# Swaps in a minibinder against a Mycolicibacterium glyoxalase family protein

The target was a glyoxalase/bleomycin resistance/dioxygenase family protein from Mycolicibacterium.

Target sequence: MNSEPELLAVTIFCANVSRSITFYEALGVQFDDDLHGGVGPVVIGLHPASERWPTTRTAISLTVPDLGLVTAALDALGVPWESVEGLSGKVIRTSDPVGSRVLLAQRV

Starting binder, 89 residues: GPPPVYVIQLWLDEERNLVWVQAREVATGETATAAVRDLGRVSPAERRLFVEAFRAYLAQIGVEPASDDETLDLLRKEARLHFGDDPVN

Here is the predicted structure of the unmutated complex.
Amino acid sequence: MNSEPELLAVTIFCANVSRSITFYEALGVQFDDDLHGGVGPVVIGLHPASERWPTTRTAISLTVPDLGLVTAALDALGVPWESVEGLSGKVIRTSDPVGSRVLLAQRV
Amino acid sequence: GPPPVYVIQLWLDEERNLVWVQAREVATGETATAAVRDLGRVSPAERRLFVEAFRAYLAQIGVEPASDDETLDLLRKEARLHFGDDPVN
């Protein structure tokens, strides 16, 4: 029915795919066997980096249902994060394993 | 009909020391791209797309800006949260 182009997936090239899976699962992303995880209408795909395809450095803003669960999961992984004042109260700033910047906001 | 779905992307251009923003309406493919510091100078159609796309994100966090100008100011703030003031301003 919809004949317009749609964004199907965004690929994150990872230095270590297992570490990236663990990180994004702590944010609440669930990956399938093809390493695709849904984030709203967009799929994040994880792929090993190489000399031809270096690690991805981008910025991601996500809403999550429960920030407390996410910070507890990040603490369990030893992943540093900081609380900063965001657009609607406190948000969490962190980095994925390859240096992409991540902001996490509480979904209402 | 279903509400429009938008994607917003921000990225740092280290060579130019600036942050780019792109908004896209998924169903139509309509796209606007600009440096965040130039959001005050985009065409009316581009401005509308940035405003509508960012309002959709803000709705998820319970923020309802009073104006389009406030919406764009909040988009600048989001960019500054990611990248700091220097490349955004």

All structures and binding effects described here were predicted by computation, and none was measured.

## Leucine 18 to glutamate

Binder Leu18, in strand 2, had no assignable contacts because the starting design, the first reference, had no reliable placement on the target. In this model, swapping it for glutamate appeared to leave the binder no better or worse at binding. The added negative charge did not settle the placement, and the swap was dropped.

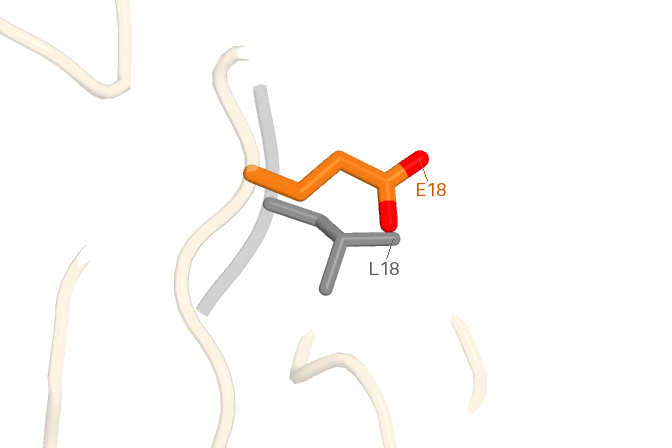
Leucine 18 to glutamate, with the old side chain gray and the new one orange; target residues, blue in close-ups, were too distant to draw here. Dashes in these pictures mark polar contacts in a single prediction; the discussion ignores those that don't recur across predictions.

## Tyrosine 57 to arginine and valine 63 to lysine

Positive side chains replaced binder Tyr57 in helix 1 and Val63 in a loop, neither of which had known partners. With these swaps, the predicted hold on the target loosened. The binding geometry stayed uncertain, so neither charge could be singled out as the cause.

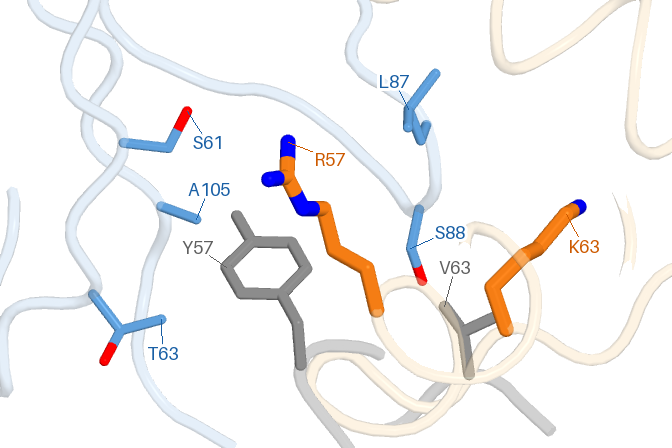
Tyrosine 57 to arginine and valine 63 to lysine, with target Ser61, Thr63, Leu87, Ser88 and Ala105.

## Glutamate 78 to leucine

Binder Glu78 in helix 2, its contacts undetermined, became a hydrophobic leucine. The prediction was that affinity would probably decrease. No dependable complex emerged; the carboxylate may have been useful, but this variant could not show how.

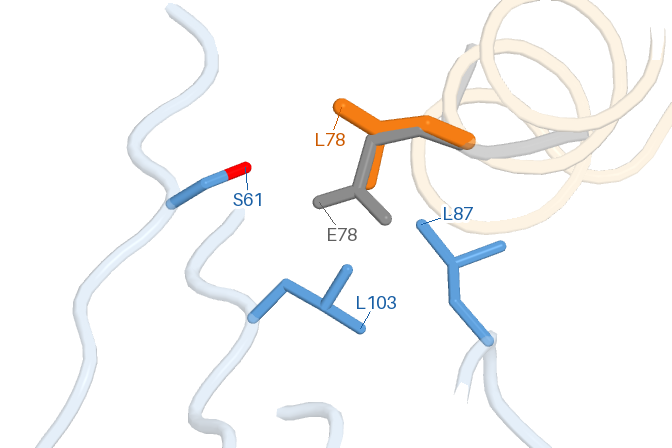
Glutamate 78 to leucine, with target Ser61, Leu87 and Leu103.

## Tyrosine 57 to phenylalanine and leucine 74 to alanine

Binder Tyr57 lost its hydroxyl, and Leu74 in helix 2 was trimmed to a methyl group. Neither had established contacts. The variant looked like a worse binder than the reference in the model. Its position remained unresolved, leaving the cost of each swap unknown.

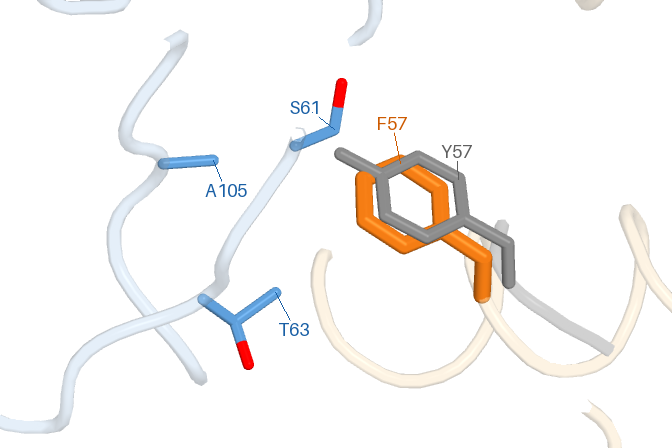
Tyrosine 57 to phenylalanine, with target Ser61, Thr63 and Ala105.

## Valine 26 to arginine and leucine 74 to tyrosine

Two aliphatic binder residues without defined partners, loop residue Val26 and helical Leu74, became larger and more polar. Predicted affinity showed a decline from the reference. There was no trustworthy interface to explain it.

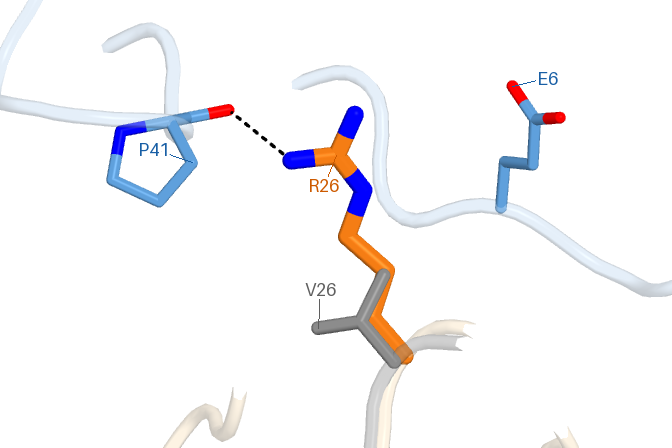
Valine 26 to arginine, with target Glu6 and Pro41.

## Histidine 82 to leucine

Binder His82 in helix 2, also without assigned contacts, exchanged its imidazole ring for a branched hydrocarbon. The swap was likely a setback for predicted binding. Placement was still unclear, so lost hydrogen bonding was only a possible reason.

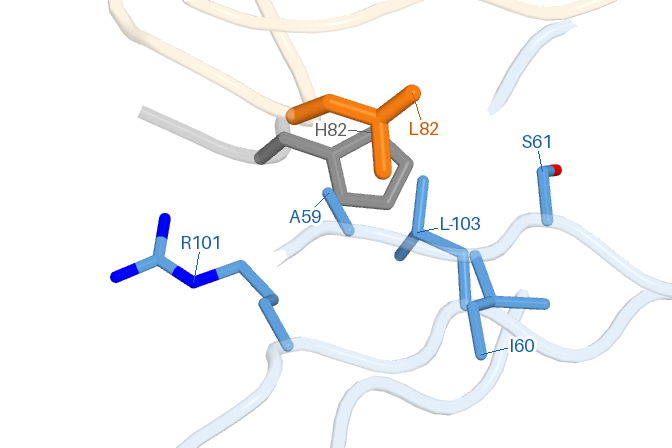
Histidine 82 to leucine, with target Ala59, Ile60, Ser61, Arg101 and Leu103.

## Phenylalanine 83 to serine

Binder Phe83 in helix 2, whose partners were unknown, became a small polar serine. In this model, the swap appeared to leave binding about where it was, and it was not kept. With neither design firmly docked, this said little about the ring's value in a formed interface.

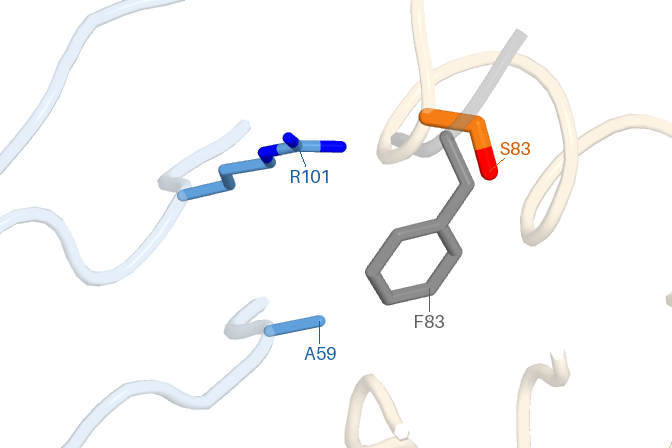
Phenylalanine 83 to serine, with target Ala59 and Arg101.

## Valine 63 to phenylalanine and leucine 74 to valine

This variant added hydrophobic bulk at binder Val63 and removed some at Leu74, both still without mapped contacts. The modelled hold on the target loosened. No clear binding mode appeared, and the two effects could not be separated.

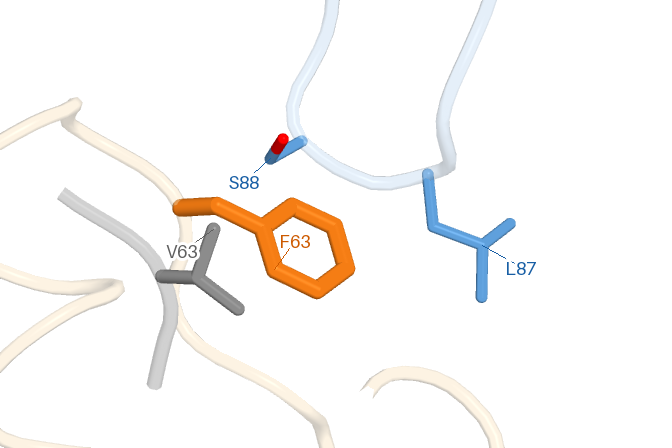
Valine 63 to phenylalanine, with target Leu87 and Ser88.

## Valine 63 to serine

Binder Val63, its partners still undefined, was changed alone to serine. Affinity was expected to decrease. The complex again offered no reliable contacts, though this isolated swap suggested that the loop preferred valine to a small polar residue.

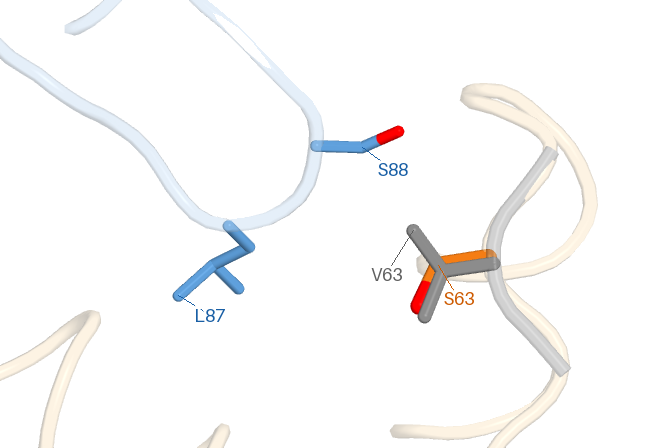
Valine 63 to serine, with target Leu87 and Ser88.

## Arginine 24 to glutamine

Binder Arg24 in strand 2 had no assignable contacts in the starting design, which was still the reference. The variant with a shorter, neutral glutamine looked like a better binder in the model and became the new reference.

The binder now took a defined position, with Gln24 just grazing target Leu7. So slight a contact hardly explained the gain. Removing a long, charged side chain near a hydrophobic target residue may have mattered more.

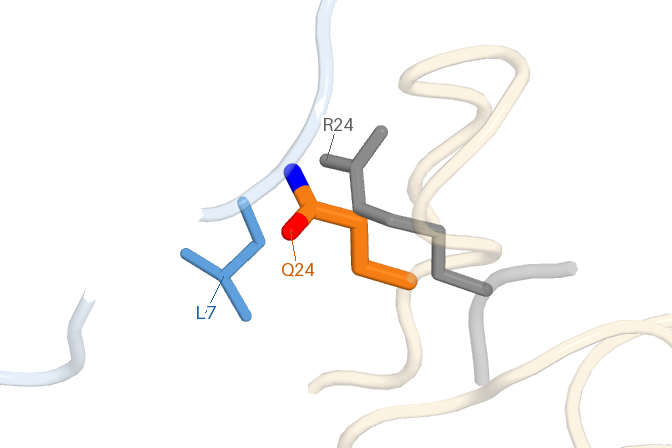
Arginine 24 to glutamine, with target Leu7.

## Glutamine 9 to tyrosine

Binder Gln9 in strand 1 made no consistent target contact before it became tyrosine. Predicted affinity showed a large decline from the reference. The defined placement was lost, perhaps because the rigid ring did not fit where a flexible amide had.

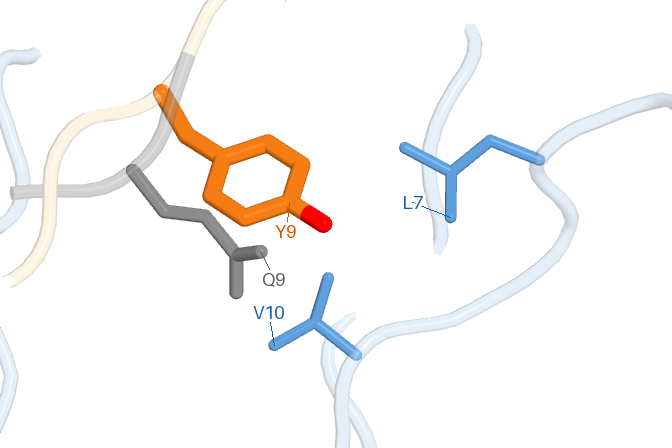
Glutamine 9 to tyrosine, with target Leu7 and Val10.

## Histidine 82 to methionine

In the reference, binder His82 rested against target Ala59, Ile60 and Leu103, hydrogen-bonded to target Ser61 and made a backbone hydrogen bond with target Arg101. Swapping it for methionine was likely a major setback for predicted binding.

The variant no longer docked reliably. Methionine, like the earlier leucine, offered hydrophobic surface without a flat ring or polar nitrogens, suggesting that this site needed packing and hydrogen bonding together.

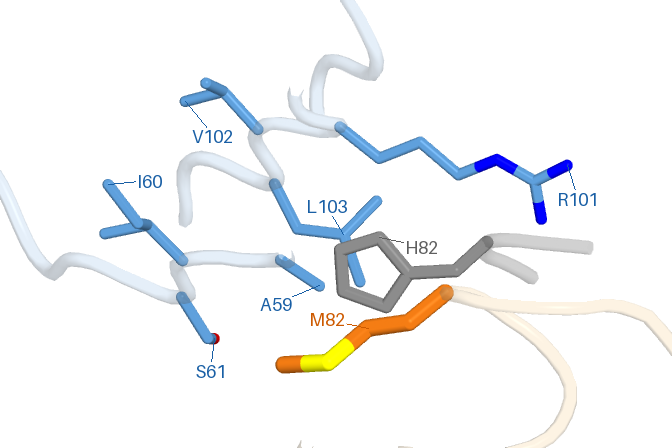
Histidine 82 to methionine, with target Ala59, Ile60, Ser61, Arg101, Val102 and Leu103.

## Leucine 10 to tyrosine and valine 19 to proline

Binder Leu10 in strand 1 only brushed target Thr58 and Ala59, while binder Val19 in strand 2 had no lasting target contact. In this model, the two swaps appeared to leave the binder far better at binding. Both joined Gln24 in the new reference.

Tyr10 lay against target Ala59, and their backbones formed a hydrogen bond. Pro19 still had no steady partner. Binder Gln9 gained packing with target Val10 and a hydrogen bond to target Thr58, binder Val7 moved from target Leu7 to Ala9, and binder Lys77 lost contact with target Leu87.

Strand 1 seemed to have settled more closely against the target's strand, where backbone pairing could help fix its alignment. Tyrosine might have promoted this directly, or proline indirectly by constraining the binder's backbone; neither was tested alone.

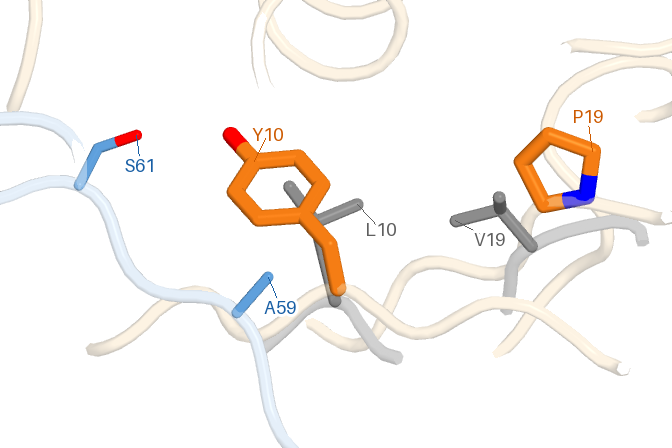
Leucine 10 to tyrosine and valine 19 to proline, with target Ala59 and Ser61.

## Valine 7 to glutamate and glutamine 60 to arginine

Binder Val7 in strand 1 touched target Ala9. Binder Gln60 in helix 1 packed against and hydrogen-bonded to target Thr63, and shared a backbone-to-backbone hydrogen bond with target Val108. With both residues swapped for charged ones, the predicted hold loosened greatly.

Glu7 contacted target Ala9 and Val10. Arg60 kept the backbone bond but left Thr63 for target Pro41 and Arg107. Binder Gln9 lost its packing with target Val10, while binder Ile61 and Val63 gained packing with target Ser88, and binder Leu81 with target Val84.

These additions did not compensate. Plausible costs were a carboxylate against nonpolar side chains, the missing Thr63 hydrogen bond and repulsion from Arg107, though their shares were unknown.

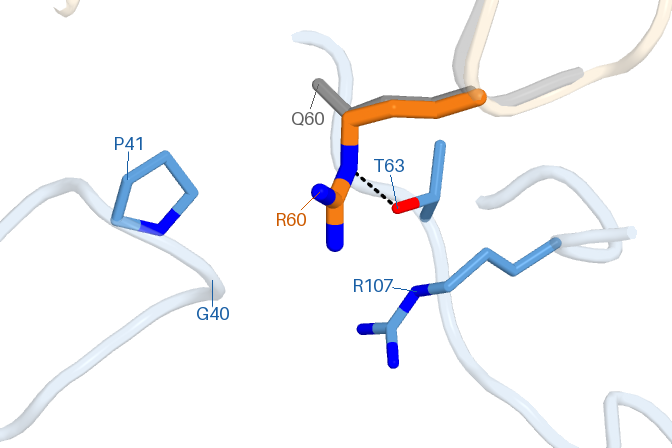
Glutamine 60 to arginine, with target Gly40, Pro41, Thr63 and Arg107.

## Leucine 74 to threonine

Binder Leu74 made a hydrophobic contact with Leu87 in a target loop. With threonine in its place, affinity was predicted to decrease sharply. The binder lost its settled position, possibly because the shorter, more polar side chain could not cover Leu87. The earlier alanine, tyrosine and valine variants were consistent with a preference for leucine's shape, although each had carried a second swap.

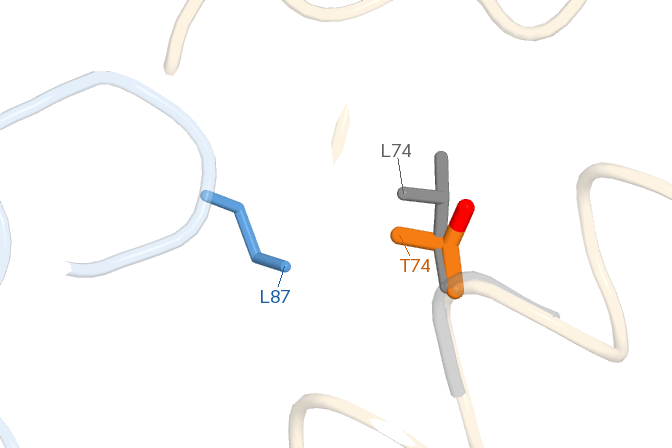
Leucine 74 to threonine, with target Leu87.

## Glutamine 9 to isoleucine and phenylalanine 83 to tryptophan

Binder Gln9 touched target Val10 and hydrogen-bonded to target Thr58, while binder Phe83 lay against target Ala59 and Arg101. The double variant looked like a worse binder than the reference in the model.

Ile9 contacted Thr58 without the hydrogen bond or the Val10 packing. Trp83 kept the same partners as phenylalanine, and binder Leu81 gained contact with target Val84. Losing the amide was a plausible cause, but a cost from the larger ring could not be excluded.

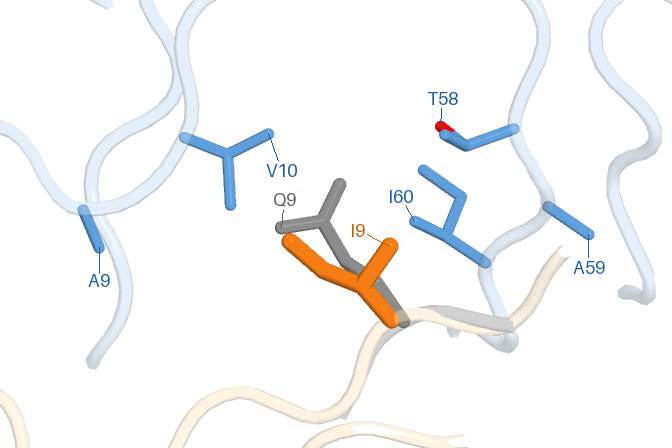
Glutamine 9 to isoleucine, with target Ala9, Val10, Thr58, Ala59 and Ile60.

## Glutamate 78 to alanine

Binder Glu78 hydrogen-bonded to target Ser61 and leaned on target Leu87. Cutting it back to alanine was likely a severe setback for predicted binding. No dependable placement remained. Since leucine had also fared worse here, the carboxylate's ability to accept a hydrogen bond probably mattered beyond its bulk.

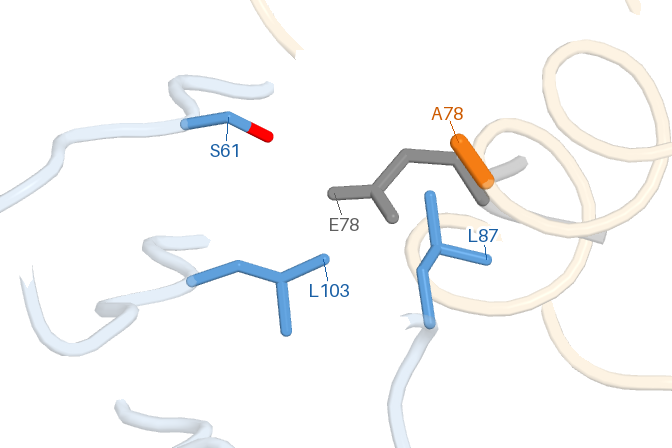
Glutamate 78 to alanine, with target Ser61, Leu87 and Leu103.

## The final design and what the predictions favored

The best design carried arginine 24 to glutamine, leucine 10 to tyrosine and valine 19 to proline. It was predicted to bind far better than the start, with a confidently modelled interface.

Final sequence: GPPPVYVIQYWLDEERNLPWVQAQEVATGETATAAVRDLGRVSPAERRLFVEAFRAYLAQIGVEPASDDETLDLLRKEARLHFGDDPVN

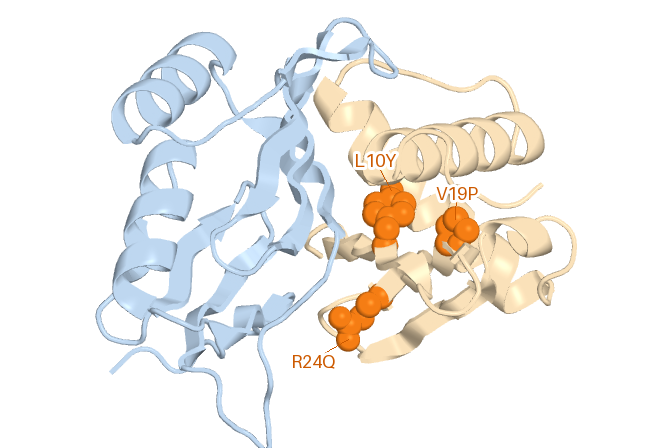
The final complex, with the target pale blue, the binder pale orange and the side chains that differed from the start as orange spheres.

The predictions favored a binder that combined packing with hydrogen bonds along target residues Thr58 to Thr63. In binder helix 2, this meant a carboxylate at Glu78 and a polar ring at His82, both bonded to target Ser61, and a full-length leucine at position 74 against target Leu87. Single swaps gave these positions the firmest support. Binder Phe83 covered target Ala59 and Arg101, although the need for its ring was not established.

In binder strand 1, the favored arrangement had small, nonpolar Val7 against target Ala9, the Gln9 amide bonded to target Thr58, and the Tyr10 backbone paired with target Ala59. Tyr10 was supported only together with Pro19. At binder position 24, neutral glutamine was preferred to arginine.

Binder helix 1 supplied neutral, hydrogen-bonding Gln60 at target Thr63, aromatic Tyr57 over target Ser61 and Thr63, and Phe54 against target Leu87. Binder Val5 added nonpolar contact with target Pro41, as did binder Val26 with target Leu7 and Ala9. None of these was varied alone.

The predictions argued against removing the side chains that bonded to target Ser61, shortening binder Leu74, or placing tyrosine at binder position 9 or serine at 63. Less directly, they disfavored a negative charge against target Ala9 and Val10 combined with a positive charge beside target Arg107.